A nanobody against an NADPH-dependent FMN reductase-like domain-containing protein

The target, from Actinomycetes, had this sequence: MSRIVVISGGLGSPSSTRVLSDDIVARLRDALALKGEDLDAQIVELRELAHPITDAMLTGFPTGDLARVVEDVAEADALVVVSPTFSASISELVKSFFDILEPGTVTGKPVLLAATGGTERHSLMIDFAMRPLFSYLGALPVRTGVFAATSDFGGAGAVSLEGRVAQAADELADAMVGAPRKAKDDDFVDFATLLRR

The starting nanobody had this sequence: QLQLVESGGGLVQPGGSLRLSCEASGFTISRYLTYWYRQAPGKQRELVAFITSDGIINYADSVKGRFTISRDNAKNTVYLQMNSLRPEDTAIYYCVTSLKEGFYITLYWGKGTPVTVSS

Co-folded model of the target and the binder:
Amino acid sequence: MSRIVVISGGLGSPSSTRVLSDDIVARLRDALALKGEDLDAQIVELRELAHPITDAMLTGFPTGDLARVVEDVAEADALVVVSPTFSASISELVKSFFDILEPGTVTGKPVLLAATGGTERHSLMIDFAMRPLFSYLGALPVRTGVFAATSDFGGAGAVSLEGRVAQAADELADAMVGAPRKAKDDDFVDFATLLRR
Amino acid sequence: QLQLVESGGGLVQPGGSLRLSCEASGFTISRYLTYWYRQAPGKQRELVAFITSDGIINYADSVKGRFTISRDNAKNTVYLQMNSLRPEDTAIYYCVTSLKEGFYITLYWGKGTPVTVSS
């Protein structure tokens, strides 16, 4: 049983950020099933925690349901982070959630980075805003980031989006199954573990 | 007891029509996002269509103009009307709803209904 937490930063109801989040979970479930693994995925819409997140920024401590989500993030095998693009960058709410985490909470954790926006011209937001943040936090973003423009949902770009979601999900599933294990006296570190270092 | 039960699949000739049903029990389906996915043999699952709680609808390009998603709130059922069927529409079709429990949302999958399009 592999466990993930999906951090969805959409402000609307419904939001394209949430639809992308759901699709990523669906593809990851399939990718893990091919590896003989079940998926336990919990999706959190940060807009429902906006006030507790702000409170935690001021007090230094998450409480209540936010503290439960923070604990689940720390214990998850991997993360999926889906942010809308605001002012060509990561959502303030998504950024604030990760800012309140204790140092080390996501160190070494595989993460799939995804974003939504009104136009594909913002697709570099993942590389310029999200990857630097998650690399700073010590997380391990998979190679493929997923950007979805509003037109990609069922439109001309839908095939390309589906292909990128599937590729990113495969990479995350590989990272989850191939996670390093503690070496025993007679064991050796496998090649996949060495490549992660 | 939460359930999603797909029905209406079967064997149909190219150009034919089928209507798939996804009946929910134990929760009100209209309050949540509902998706239709399909998986052809040897391929990854693909998103076919979705309908939101507010009635916003989207289709994959491969089915747009041929498939129609709809919802009957009185019957707690989401439908997929499939017209002008092609052999490449052959797949197992899954109904998927994203449910909320507390602050967490989880995807709940039906067992699927097979559709075969062949002469």

The site centred on a target helix running from R18 to D30 and a neighbouring strand from Q42 to E45, with E48, L49, D65 and V69 forming a patch beside the strand. The binder's CDR3 lay along the strand and reached onto the helix, which CDR1, CDR2 and several framework residues also touched. Residues are numbered sequentially along each chain, not by an antibody scheme. Every structure and every verdict on binding here is a prediction drawn from a modelled interface, and none was measured.

Round 1. The change Y104R replaced a CDR3 tyrosine that rested on target Q42, V44, V69 and D72 and hydrogen-bonded to D72. The calculation strongly favored it, and it became the baseline. The arginine hydrogen-bonded to target Q42 and formed a salt bridge with D72, despite lying near the positive R68, while binder K100 gained a salt bridge with target E45. The benefit may have owed more to removing the aromatic ring than to adding a charge.

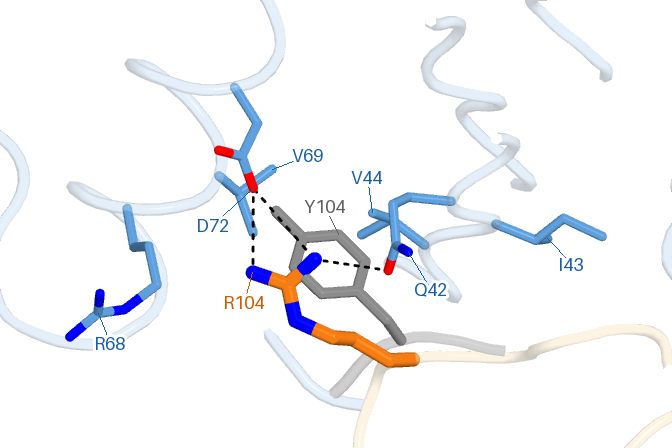
Y104R beside target Q42, V44, R68 and D72, with the old side chain in gray, the new in orange and target residues in blue. Here and below, any dashes link polar atoms that lie close in one sampled model; only those that persist from model to model count as bonds in the text.

Round 2. I105V shortened a CDR3 residue that touched target R18, I43 and E45 and shared a backbone hydrogen bond with I43. The modelled interaction got stronger, and the change was kept. Valine gave up the E45 contact but retained the rest, suggesting that a smaller nonpolar branch fitted more easily between helix and strand.

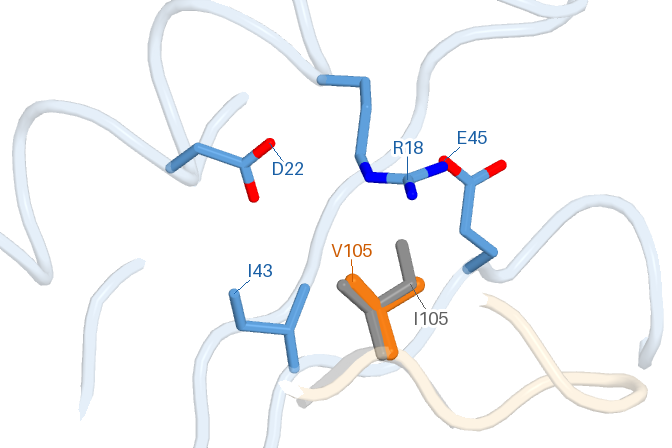
I105V with target R18, D22, I43 and E45.

Round 3. F103L removed a CDR3 ring that lay against target E48, L49, D65 and V69, at a position whose backbone bonded to that of E45. It was strongly disfavored by the calculation. Leucine lost the V69 contact and the backbone bond, and binder R104 lost its bond to target Q42. The patch probably needed a broader hydrophobic surface.

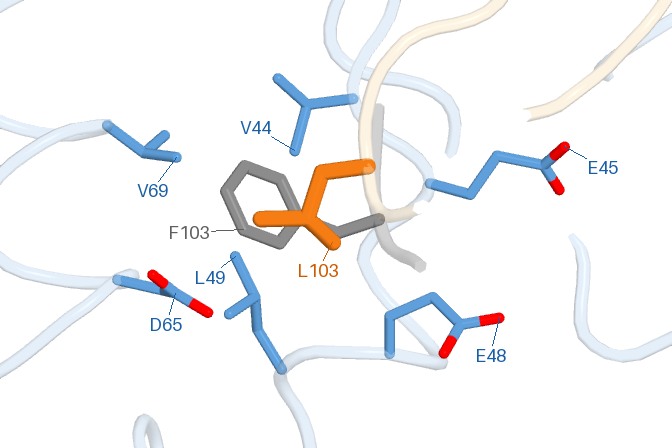
F103L with target E45, E48, L49, D65 and V69.

Round 4. L107F enlarged a CDR3 leucine seated on D22 and V25 of the target helix. The modelled interaction became much weaker, so leucine stayed. Phenylalanine touched the same residues, but backbone hydrogen bonds from binder S98 to target R18 and from binder F103 to target E45 disappeared. Its bulk may have displaced the loop.

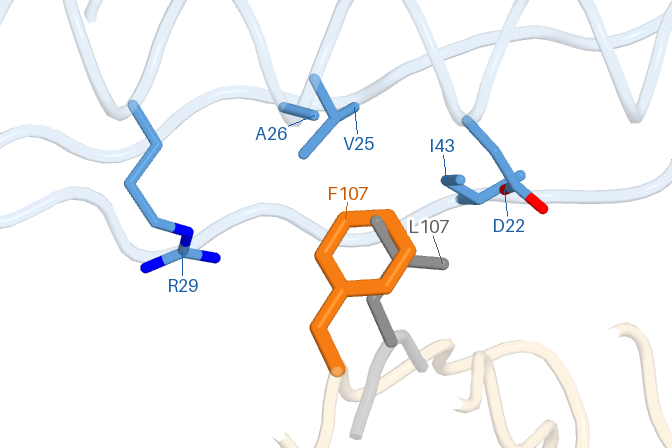
L107F with target D22, V25, A26 and R29.

Round 5. L33N and V105T came together. In CDR1, L33 had touched target P14, R18 and V19, while V105 had met target R18 and I43. The calculation strongly disfavored the pair. Asparagine only grazed the helix, and threonine lost both the R18 contact and the backbone bond to I43. Either polar substitution could have disturbed the nonpolar packing.

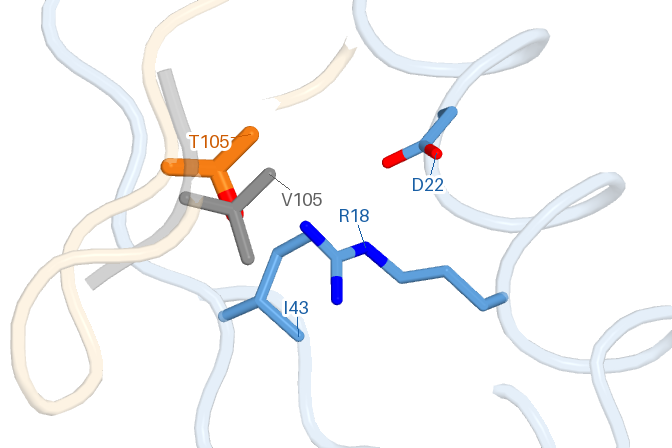
V105T with target R18, D22 and I43, the old binder overlaid on the new pose.

Round 6. R104A cut away the side chain that bonded to target Q42 and paired with D72. The modelled interaction was essentially unchanged, and the baseline kept arginine. Alanine merely brushed target I43, while binder F103 gained contact with target V44. Arginine's polar contacts therefore seemed to bring little net benefit.

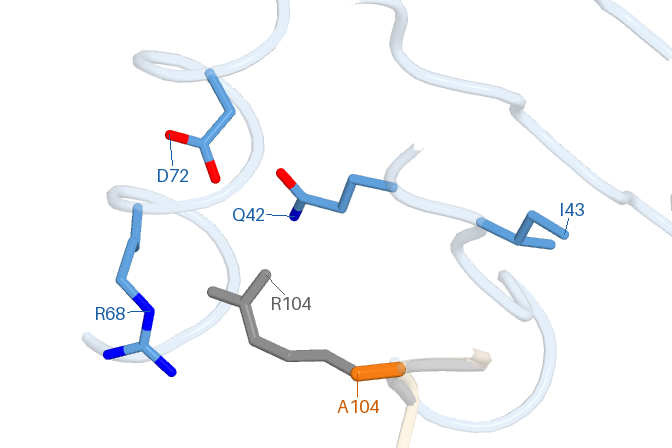
R104A with target Q42, I43, R68 and D72.

Round 7. R104F put a ring in place of the same arginine, the partner of target Q42 and D72. The modelled interaction weakened greatly. Phenylalanine lay against target Q42 and V44 without the polar bonds. Since alanine had done without those bonds and tyrosine had also fared poorly, the aromatic ring itself was the likely liability.

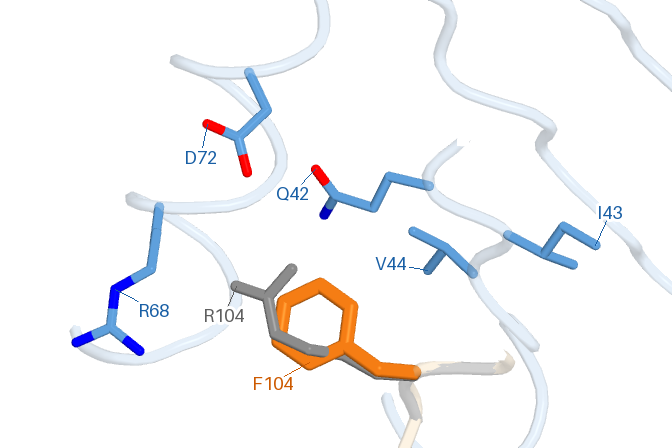
R104F with target Q42, V44, R68 and D72.

Round 8. D54S in CDR2 and L99Q in CDR3 altered residues that only skimmed the target, the first at S13 and P14, the second at R18. The pair was heavily disfavored by the calculation. No reliable bound arrangement emerged, and such slight original contacts did not explain the loss.

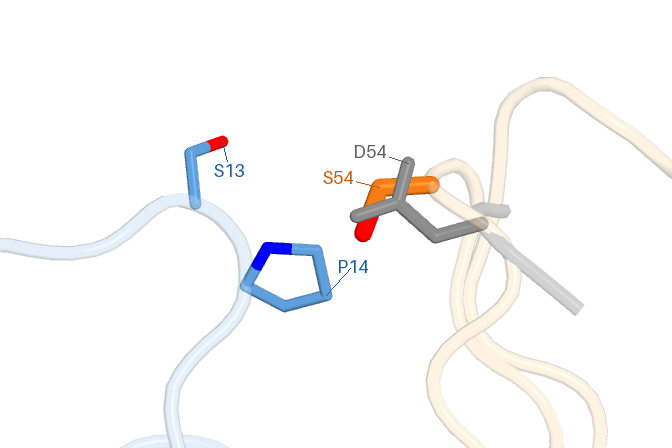
D54S with target S13 and P14.

Round 9. L99D placed a negative charge where the binder's leucine had grazed target R18. The modelled interaction got much weaker. Aspartate found no lasting partner on the target, so the contacts offered little explanation. Leucine may instead have helped CDR3 hold its shape.

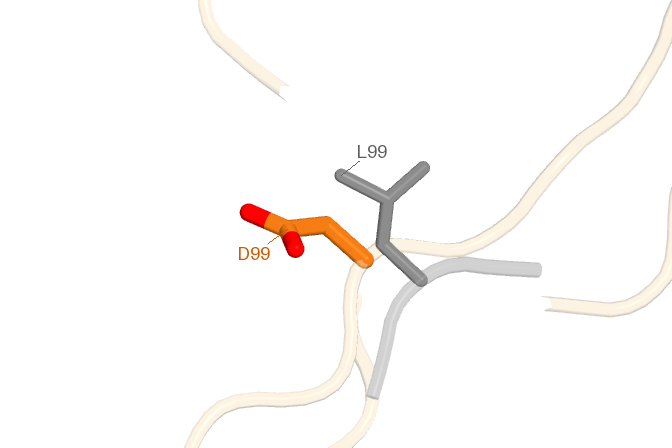
L99D, with no target residue near enough to be drawn.

Round 10. Y35E replaced a CDR1 tyrosine that leaned on target D22 and hydrogen-bonded to it. The calculation strongly disfavored the change and could not place the binder with confidence. Glutamate would normally be unable to donate that hydrogen bond, and it probably repelled D22 as well.

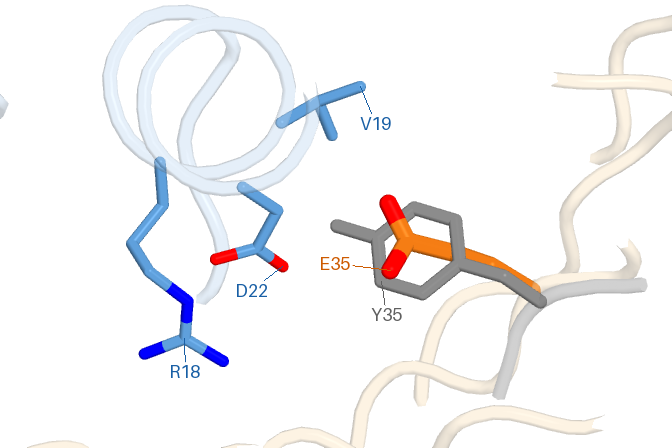
Y35E with target R18, V19 and D22.

Round 11. V105T, now alone, exchanged a methyl group for a hydroxyl where the binder met target R18 and I43. The modelled interaction was far weaker, with no dependable complex to inspect. Because the two side chains are nearly alike in shape, the likely cost was burying a polar group. This change sufficed for a large loss without L33N, whose own effect remained unknown.

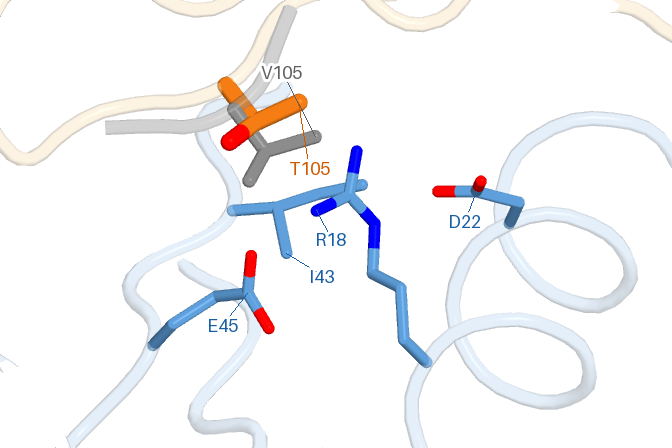
V105T with target R18, D22, I43 and E45.

Round 12. F103H offered a smaller, more polar ring where phenylalanine covered target E48, L49, D65 and V69. It was strongly disfavored by the calculation. Histidine touched target V44, L49 and V69 but lost E48, D65 and the backbone bond to E45. Aromatic character was apparently insufficient without size and hydrophobic surface.

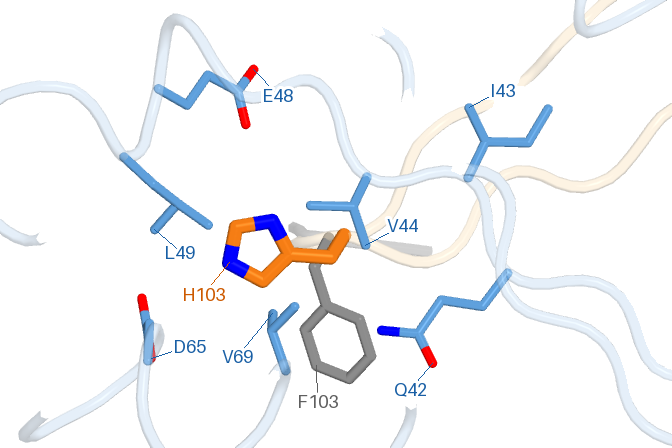
F103H with target V44, E48, L49, D65 and V69, the old binder overlaid on the new pose.

Round 13. I56F changed a CDR2 residue with no persistent target contact, and F103W enlarged the ring lying on target E48, L49, D65 and V69. The calculation favored the pair, and both entered the baseline. Tryptophan kept those contacts and the backbone bond to target E45, reached Q42 and V44, and hydrogen-bonded to D65, although binder R104 lost its salt bridge. Binder F56 still made no lasting contact. Fuller coverage by the indole was the likelier cause, but neither change was tested alone.

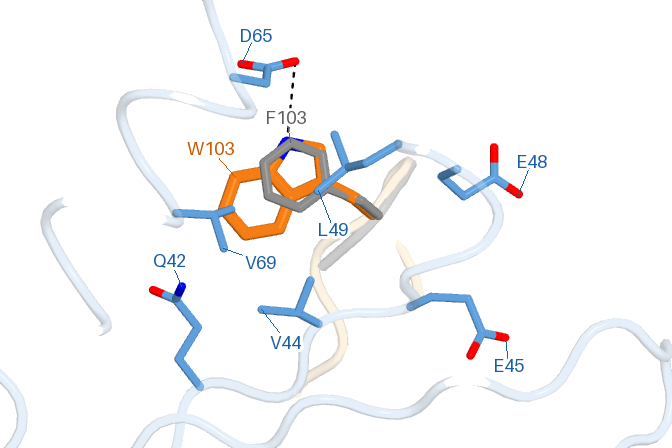
F103W with target Q42, V44, E45, E48, L49, D65 and V69.

Round 14. N58G removed a CDR2 side chain that hydrogen-bonded to the backbone of target F153. The modelled interaction held about level, and asparagine was retained. Glycine made no stable contact, but binder Q44 and L47 now touched target D30 and L161, respectively, perhaps offsetting the loss.

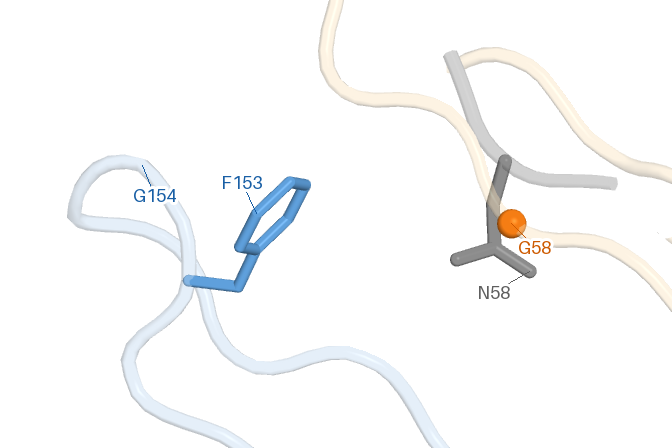
N58G with target F153 and G154.

Round 15. W103F and V105T changed both the indole spanning the patch around target L49 and D65 and the valine against target R18 and I43. The modelled interaction became much weaker, and the binder's placement was uncertain. Threonine alone had already produced such a result, so the cost of restoring phenylalanine could not be separated out.

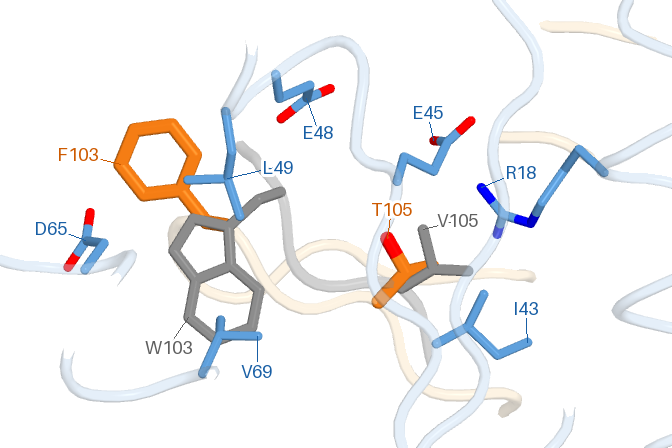
W103F and V105T with target R18, I43, E45, L49 and D65.

Round 16. Y59L replaced a CDR2 residue that brushed target G154, and R104L replaced the arginine bonded to target Q42. The calculation was indifferent, leaving the baseline in place. Binder L59 had no regular contact, while L104 rested on target Q42. This supported the view that position 104 accepted varied nonaromatic side chains.

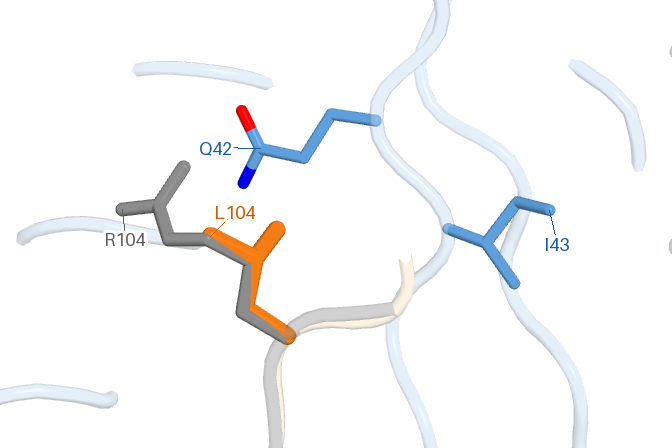
R104L with target Q42 and I43.

Round 17. L107Y introduced a phenol where the binder's leucine sat on target D22 and V25. The change was strongly disfavored by the calculation, which gave no trustworthy bound structure. Taken with L107F, this suggested too little room against the helix for an aromatic ring.

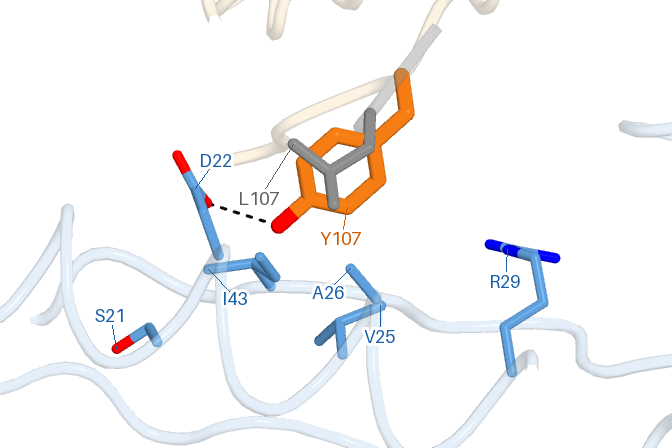
L107Y with target D22, V25, A26 and R29.

Round 18. D54F and N58D altered the CDR2 aspartate that skimmed target S13 and P14 and the asparagine bonded to target F153. The modelled interaction stayed about the same, and neither was adopted. Phenylalanine settled against target P14 and F153, and the new aspartate touched A158 and bonded to the V159 backbone. Binder L33 and S98 each lost a contact with target R18, which may have cancelled those gains.

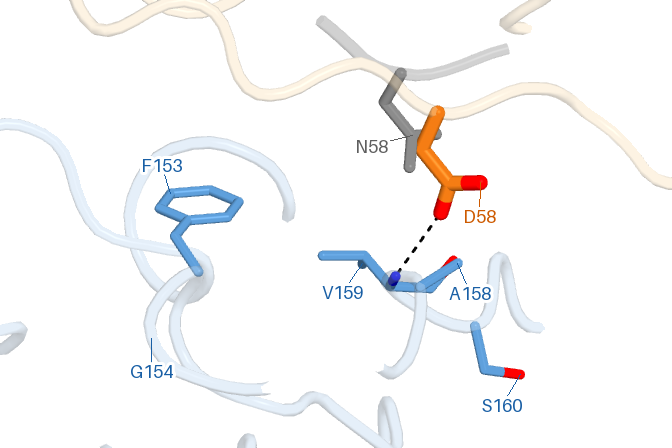
N58D with target F153, A158 and V159.

The best design was the baseline set in round 13, carrying I56F, F103W, Y104R and I105V. The calculation strongly favored it over the starting nanobody, and its interface was predicted with confidence.

Its sequence was: QLQLVESGGGLVQPGGSLRLSCEASGFTISRYLTYWYRQAPGKQRELVAFITSDGFINYADSVKGRFTISRDNAKNTVYLQMNSLRPEDTAIYYCVTSLKEGWRVTLYWGKGTPVTVSS

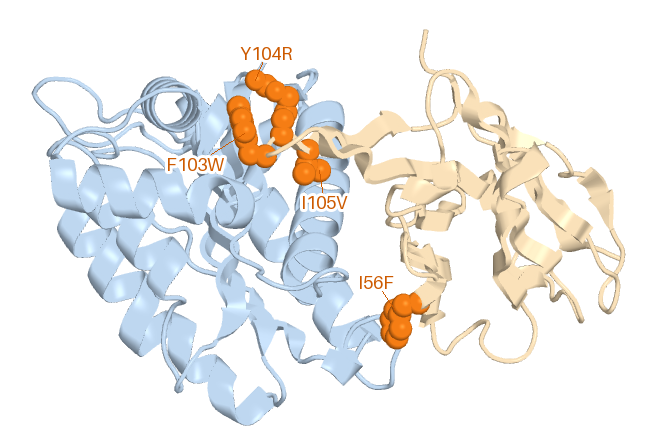
The whole final complex, with the target in pale blue, the binder in pale orange and the side chains that differ from the start as orange spheres.

The predictions favored a binder whose CDR3 paired its backbone with target I43 and E45 and carried closely fitted side chains. Binder position 103 did best with a large aromatic residue, with tryptophan in the best design and leucine and histidine far behind phenylalanine. Position 105 preferred compact, nonpolar valine, and position 107 preferred leucine to either ring tried. Tyrosine at 35, bonded to target D22, and leucine at 99 were both worth preserving.

The features to avoid, by the same predictions, were aromatic rings at binder positions 104 and 107, a hydroxyl at 105, and acidic side chains at 35 and 99. Position 104 otherwise allowed considerable freedom, and extra CDR2 contacts around target F153 brought no computed advantage.